# Substitutions in a minibinder against the S-Ena type endospore appendage

The target is the S-Ena type endospore appendage from Bacillaceae.

Target sequence: MKARKLRSFPSSHENHCHKRERDNCKSHYSKSKISKIICNEICGNLLLSDGIPILEIWKKIIEENTLLTISVFNNDMSTSSIRVLMNGNEESPVEFTVPPGNTLSATVDHIESVRVIQVGNGLIRGKFCLKVCFPVFCDSKRNYKKDSNTHYDC

Starting minibinder sequence: GILELVEKAKELGKNEGFTVSLDEKIYRDEKGEVVEKLPKVTIKASDDTRELARKVRDTFLDNPDVFVIIEN

In silico complex, binder last:
């Protein structure tokens, strides 16, 4: 079941929308909360070794679906490849392998965690960057609600 | 060191309109035991300052074993 109903993006009607209590920026849809997309960028260095051959570099904590872009660089002096494993709710995980001297990237959704794994033995040095995007609730300016700290201004 | 970079970044942020903080990224195993602790630098930037924040981030990533986050 596709449980998520994508609402039509409500136009940003607050800046203009006072003609008749209604926003003329959109049709007569119900007064749903406006959603906004926020993206966080997370970067770090990687060091994998026989003593620490696996790291979980990201885990989803929030309940909202996230769009995740992952980029992993494997230094050319590393002794082996990096396997990037992205586990989610789907039947099979998404994965790719980054040989020394290369950078590979993927954009995925419905991922719950990202792990990086040493393929083989030795020492791996690298870098990763994640861009994590998710929707947030925004309140209408008509009547500000104070009982929730999840509201954002749009 | 990283402390010097953080102080420089904080000074730049005061002038340019972003903030910089330092705490720790903790890696844990499957049992929840701490495997590694790394410095974590968080740069809080608006859309107007994000490009500068990325340049600051890159100076930290030249150092090994650091996490850098840019957020709103």
């Amino acid at each position: 079941m596709k449980a998520r109903k994508l609402r039509s993006f409500p136009s940003s009607h607050e800046n203009h929308c006072h003609k008749r209590e209604r926003d003329n920026c959109k049709s007569h849809y119900s007064k749903s909360k406006i959603s906004k997309i926020i993206c966080n960028e997370i970067c770090g260095n990687l060091l994998l070794s026989d003593g620490i051959p696996i790291l979980e570099i990201w885990k989803k904590i929030i309940e909202e679906n996230t769009l995740l872009t992952i980029s992993v660089f494997n230094n050319d002096m590393s002794t082996s490849s990096i396997r990037v494993l992205m586990n989610g709710n789907e039947e099979s995980p998404v994965e790719f392998t980054v040989p020394p001297g290369n950078t590979l990237s993927a954009t995925v959704d419905h991922i719950e965690s990202v792990r990086v794994i040493q393929v083989g033995n030795g020492l791996i040095r690298g870098k990763f960057c994640l861009k994590v995007c998710f929707p947030v609730f925004c309140d209408s300016k008509r009547n500000y609600k104070k009982d929730s700290n999840t509201h954002y201004d749009c | 060191g990283i402390l010097e970079l953080v102080e420089k970044a904080k000074e730049l942020g005061k002038n340019e309109g972003f903030t910089v903080s330092l705490d720790e990224k903790i890696y844990r195993d499957e049992k929840g035991e701490v495997v590694e602790k790394l410095p974590k630098v968080t740069i809080k930037a608006s859309d107007d300052t994000r490009e500068l924040a990325r340049k600051v981030r890159d100076t930290f990533l030249d150092n090994p074993d650091v996490f850098v986050i840019i957020e709103n």

Every structure and every effect on binding described here comes from calculation, not from experiment.

## 1. Position 61

Changing binder leucine 61 to lysine is predicted to weaken binding. Leu61, in the second helix, lies against target Cys43 and Gly44, whereas the mutant cannot be placed reliably on the target. A charged side chain probably suits this small, uncharged patch poorly.

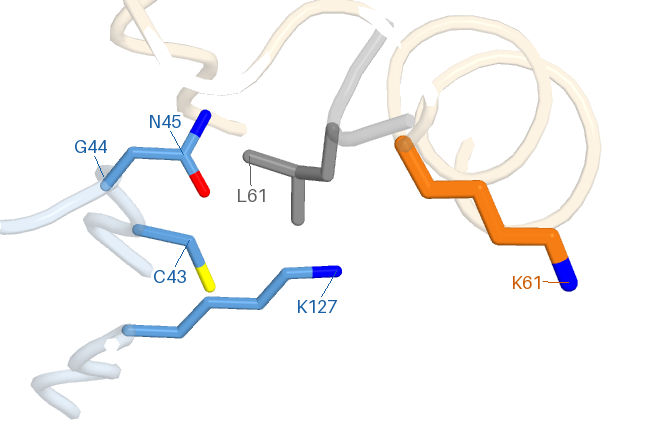
Leucine 61 to lysine, overlaid on the earlier pose, with the old side chain gray, the new one orange and target Cys43, Gly44, Asn45 and Lys127 blue. Only one of the repeated predictions is pictured each time, with dashes for its possible hydrogen bonds; the text goes by what most predictions agree on, which may be fewer bonds.

## 2. Position 69

With binder isoleucine 69 changed to phenylalanine, computed binding goes down. Ile69, in the third strand, rests against target Ile42, and the mutant has no dependable binding mode. Both side chains are hydrophobic, so the ring's size or shape is the likely difficulty.

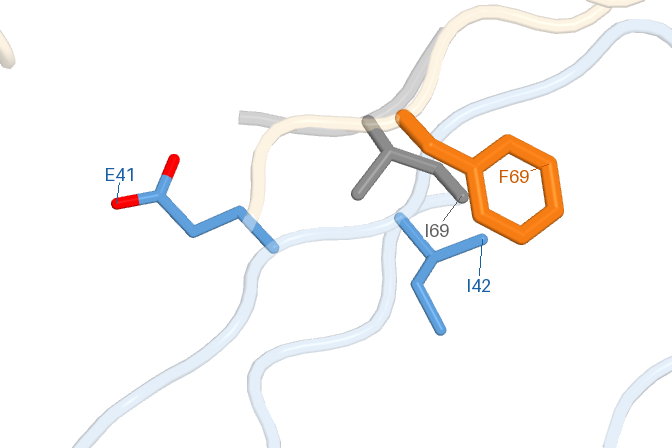
Isoleucine 69 to phenylalanine, with target Glu41 and Ile42.

## 3. Position 27

Substituting binder tyrosine 27 to asparagine leaves predicted binding about the same. Both residues reach target Leu55 from the first strand, suggesting that this contact needs no aromatic ring. Binder Phe67 loses its contact with target Ile42 at no evident net cost. Tyr27 is retained.

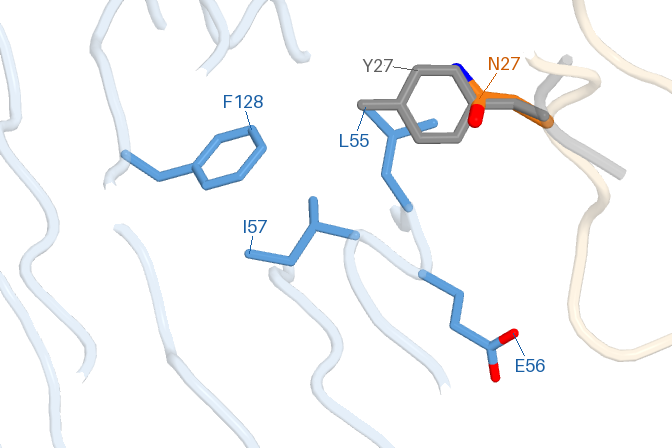
Tyrosine 27 to asparagine, with target Leu55, Glu56, Ile57 and Phe128.

## 4. Position 65

The substitution of binder aspartate 65 to asparagine is expected to enhance affinity. This loop residue only grazes target Asn45 in either form, so the contacts do not explain the gain. Removing a negative charge while keeping a similar shape may suit the loop or its surroundings. This mutant becomes the working design.

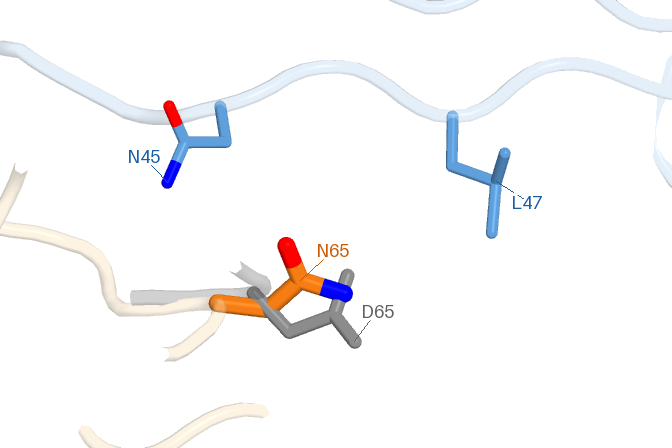
Aspartate 65 to asparagine, with target Asn45 and Leu47.

## 5. Position 28

Changing binder arginine 28 to leucine is disfavored by the calculation. Neither residue, in the first strand, keeps a consistent contact with the target. The effect may be indirect, through the binder's fold or overall charge, and Arg28 stays.

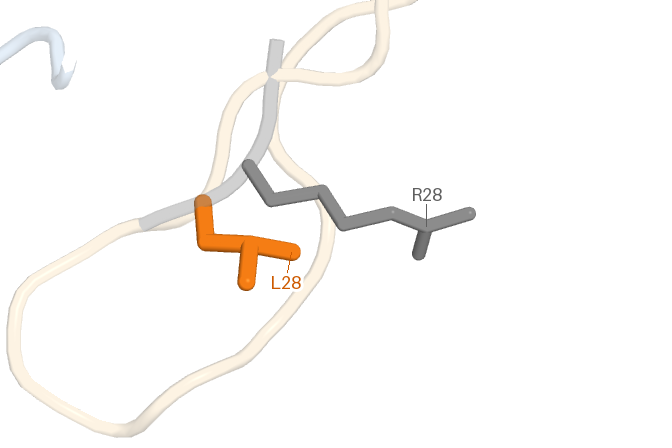
Arginine 28 to leucine, with no target residue near enough to show.

## 6. Position 50

The mutant carrying binder arginine 50 to tyrosine is predicted to bind much more weakly. From the second helix, Arg50 forms a hydrogen bond to the backbone of target Cys39 and a salt bridge with target Glu41. With tyrosine, the placement of the binder becomes uncertain. The charge is gone, and a rigid ring may also fit badly where a flexible chain lay.

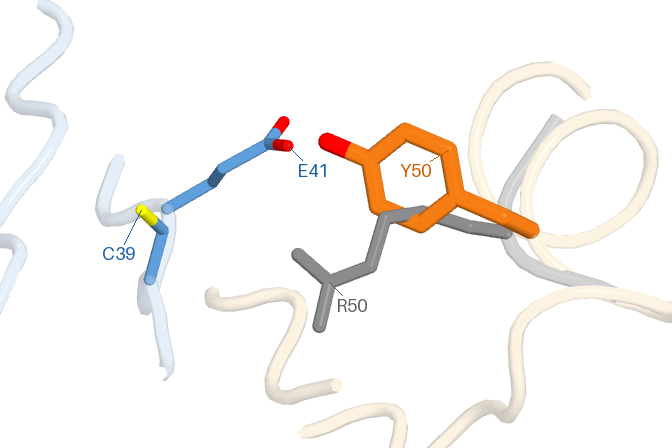
Arginine 50 to tyrosine, overlaid on the earlier pose, with target Cys39 and Glu41.

## 7. Position 70

Computed binding drops sharply on changing binder isoleucine 70 to valine. Ile70 pairs with target Glu41 through a backbone hydrogen bond, and the mutant yields no trustworthy complex. Valine has the same backbone groups, so that bond alone cannot explain the result. The extra carbon of isoleucine may help hold the third strand in position.

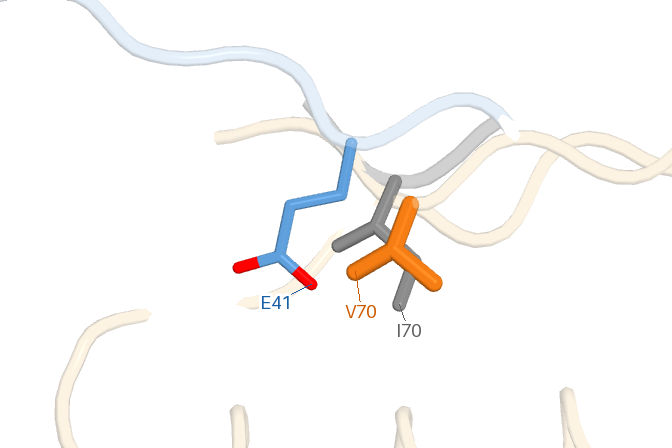
Isoleucine 70 to valine, with target Glu41.

## 8. Position 28

Substituting binder arginine 28 to threonine is expected to reduce affinity. Again, neither residue engages the target persistently, although binder Val35 loses its contact with target Ile52. Since both a hydrophobic and a small polar replacement are disfavored, the length or charge of arginine may matter indirectly.

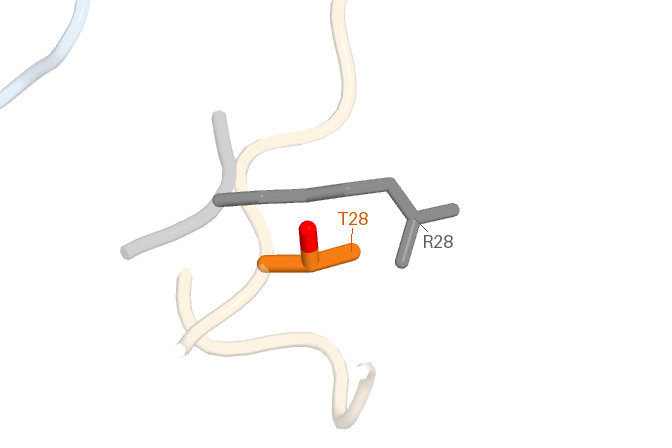
Arginine 28 to threonine, with no target residue near enough to show.

## 9. Position 66

With binder valine 66 changed to serine, the mutant is predicted to bind much more tightly. In the working design, Val66 only brushes target Cys43, Gly44 and Asn45. Ser66 forms a backbone-to-backbone hydrogen bond with Asn45, as valine did in the starting design. A small, unbranched side chain plausibly lets the loop settle against the target strand. Ser66 joins Asn65 in the working design.

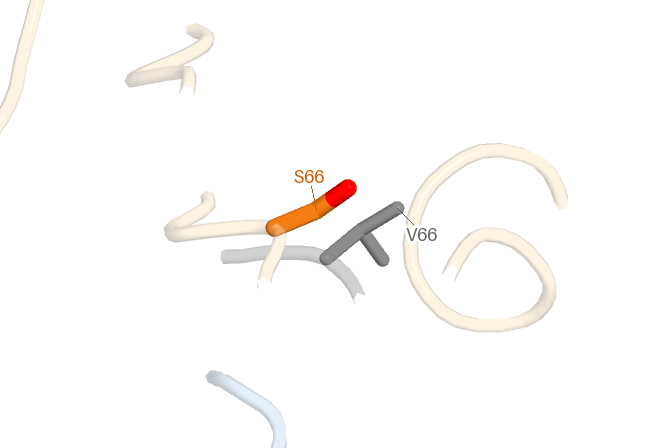
Valine 66 to serine, with no target residue near enough to show.

## 10. Position 68

The calculation strongly disfavors binder valine 68 to asparagine. Val68, in the third strand, shares a backbone hydrogen bond with target Cys43, but no convincing complex emerges for the mutant. Asparagine is polar and less inclined than valine to form a strand, so it may undermine this pairing.

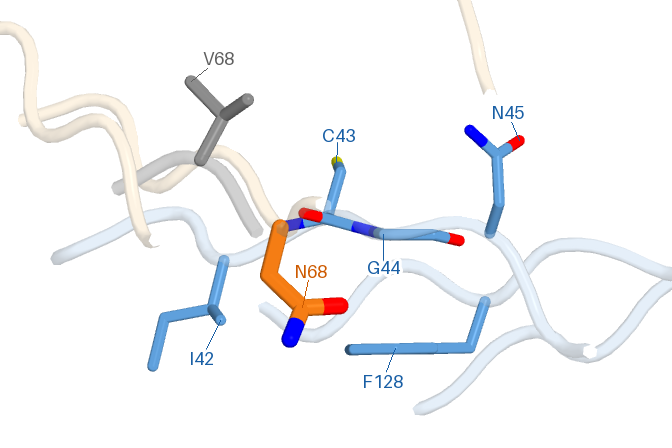
Valine 68 to asparagine, overlaid on the earlier pose, with target Ile42, Cys43, Gly44, Asn45 and Phe128.

## 11. Positions 35, 64 and 71

This mutant combines binder valine 35 to isoleucine, proline 64 to glutamate and glutamate 71 to threonine, and computed binding goes up. Ile35, in the second strand, keeps the hydrophobic contact with target Ile52, while loop position 64 still only skims target Asn45. Where Glu71 simply lay against target Asn40, Thr71 forms a hydrogen bond to it. Elsewhere, binder Ser66 gains a further hydrogen bond, between its backbone and Asn45, and binder Asn72 loses contact with target Ile38.

The new polar contacts may contribute, but no substitution can be credited individually. All three enter the working design.

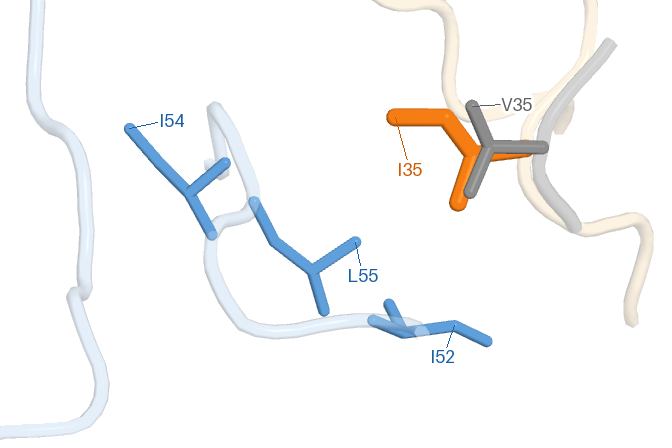
Valine 35 to isoleucine, with target Ile52, Ile54 and Leu55.

## 12. Positions 36, 64 and 67

Together, binder glutamate 36 to phenylalanine, glutamate 64 to lysine and phenylalanine 67 to histidine are expected to reduce affinity greatly. Phe36 lies against target Ile52 and Leu55, which Glu36 hardly reached, and position 64 remains marginal to target Asn45. His67 keeps the contact of Phe67 with target Phe128 but loses that with Ile42. Binder Tyr27 also parts from target Glu56 and Ile57.

A more polar ring may suit the hydrophobic Ile42 and Phe128 poorly. However, the Ile42 contact also disappears in mutant 3 without penalty, and the three substitutions cannot be separated. None is kept.

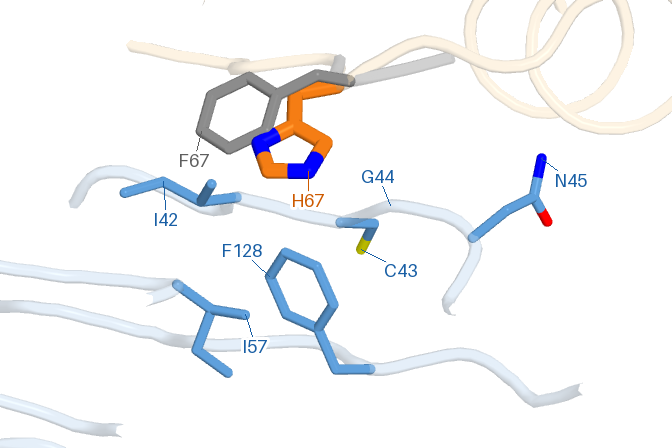
Phenylalanine 67 to histidine, with target Ile42, Cys43, Gly44, Asn45, Ile57 and Phe128.

## 13. Position 50

Changing binder arginine 50 to methionine has little effect on computed binding. Met50 gives up the hydrogen bond to target Cys39 and the salt bridge with Glu41, which it only grazes. Binder Thr71 also loses its hydrogen bond to target Asn40. These bonds therefore seem dispensable here, and the earlier tyrosine result may reflect shape more than lost charge. The working design keeps Arg50.

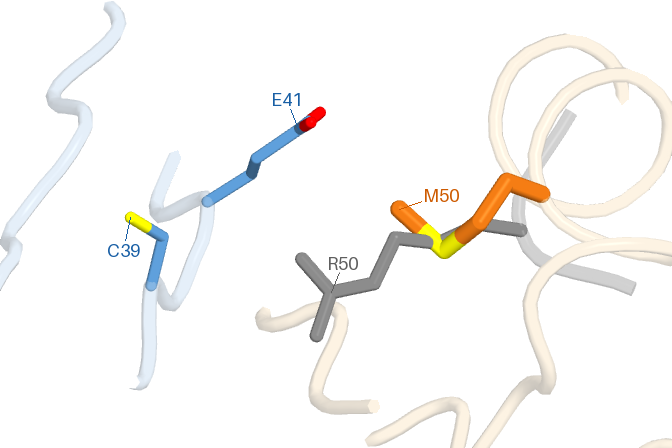
Arginine 50 to methionine, with target Cys39 and Glu41.

## 14. Positions 50, 61 and 66

The mutant with binder arginine 50 to histidine, leucine 61 to isoleucine and serine 66 to tyrosine is predicted to bind far more weakly. His50 offers a hydrogen bond to target Glu41 in place of arginine's salt bridge and bond to Cys39. Ile61 still meets target Cys43 and keeps a backbone hydrogen bond to Asn45, but exchanges contact with Gly44 for Lys127. Tyr66 loses serine's hydrogen bonds to Asn45 and only skims target Cys43, Gly44 and Asn45.

Bulk at 66 and a ring at 50 are both plausible causes, though neither is isolated here. The working design is unchanged.

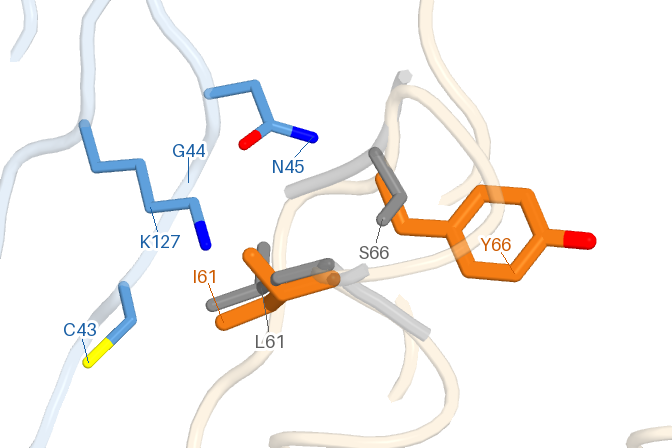
Leucine 61 to isoleucine and serine 66 to tyrosine, with target Cys43, Gly44, Asn45 and Lys127.

## 15. Position 68

The calculation is essentially indifferent to binder valine 68 to isoleucine. The backbone hydrogen bond with target Cys43 persists. Set beside the asparagine result, this suggests that the position needs a hydrophobic, strand-forming residue and can accept an extra carbon. Val68 remains.

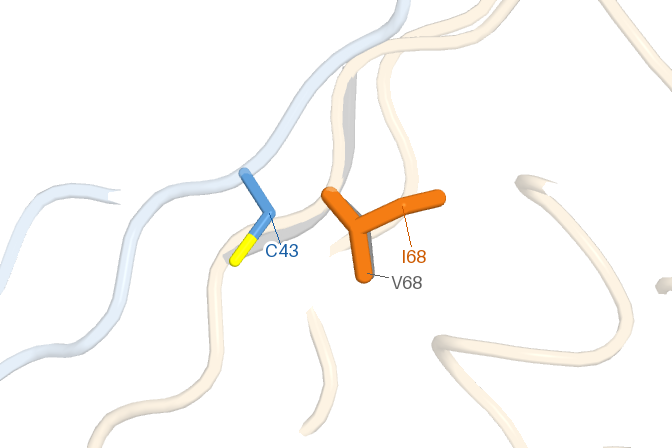
Valine 68 to isoleucine, with target Cys43.

## 16. Position 46

Expected affinity is about the same after changing binder serine 46 to asparagine. Neither loop residue makes lasting contact with the target. Binder Arg50 loses its bonds to target Cys39 and Glu41, again suggesting that they are not essential. The substitution is not carried forward.

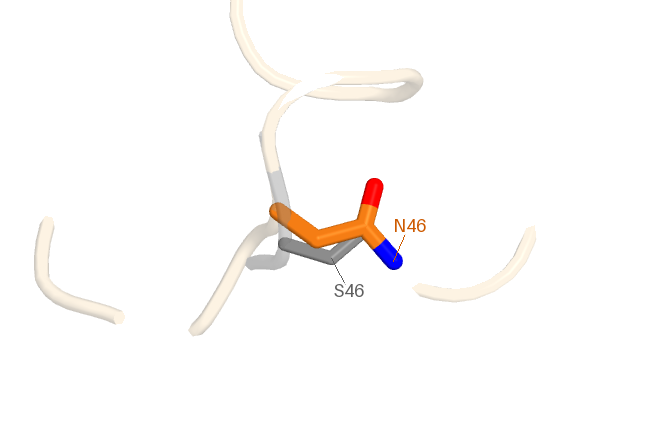
Serine 46 to asparagine, with no target residue near enough to show.

## The final design and what the target favors

The best design overall is mutant 11, which carries Ile35, Glu64, Asn65, Ser66 and Thr71. It is predicted to bind much more tightly than the starting design, and its interface is modelled with confidence.

Final sequence: GILELVEKAKELGKNEGFTVSLDEKIYRDEKGEVIEKLPKVTIKASDDTRELARKVRDTFLDNENSFVIITN

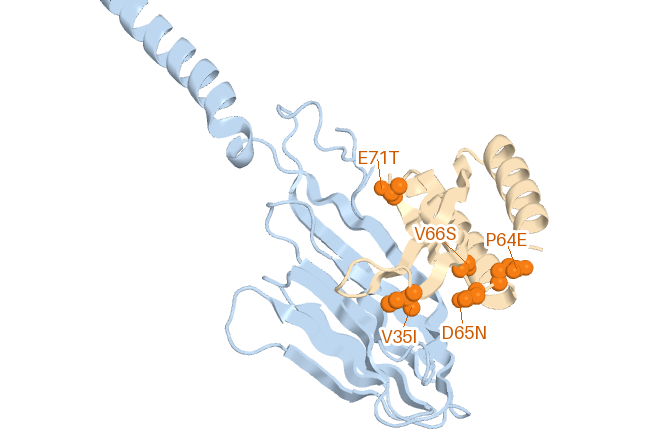
The final complex, with the target pale blue, the binder pale orange and side chains that differ from the start as orange spheres.

The predictions favor a binder that pairs with the target strand running from Asn40 to Asn45. Binder Ser66, Val68 and Ile70 form backbone hydrogen bonds with target Asn45, Cys43 and Glu41, respectively. Small serine is preferred at 66, valine or isoleucine at 68, and isoleucine at 69 and 70. In between, binder Phe67 covers target Ile42 and Phe128, and Ile69 also meets Ile42. At the ends of this segment, neutral binder Asn65 rests against target Leu47 and Thr71 bonds to target Asn40.

From the binder's second helix, Leu61 provides a nonpolar contact with target Cys43 and Gly44, and Asp62 forms a salt bridge with target Lys127. Binder Arg50, Arg54 and Arg57 all pair with target Glu41, although flexible methionine serves about as well at 50. Binder Tyr27 and Ile35 meet target Leu55 and Ile52, with asparagine tolerated at 27.

The calculations argue against lysine at binder position 61, tyrosine at 50, asparagine at 68, phenylalanine at 69 and valine at 70. They also disfavor leucine or threonine in place of Arg28, despite its lack of target contact. Tyrosine at 66 and histidine at 50 or 67 are suspect, but appear only alongside other substitutions.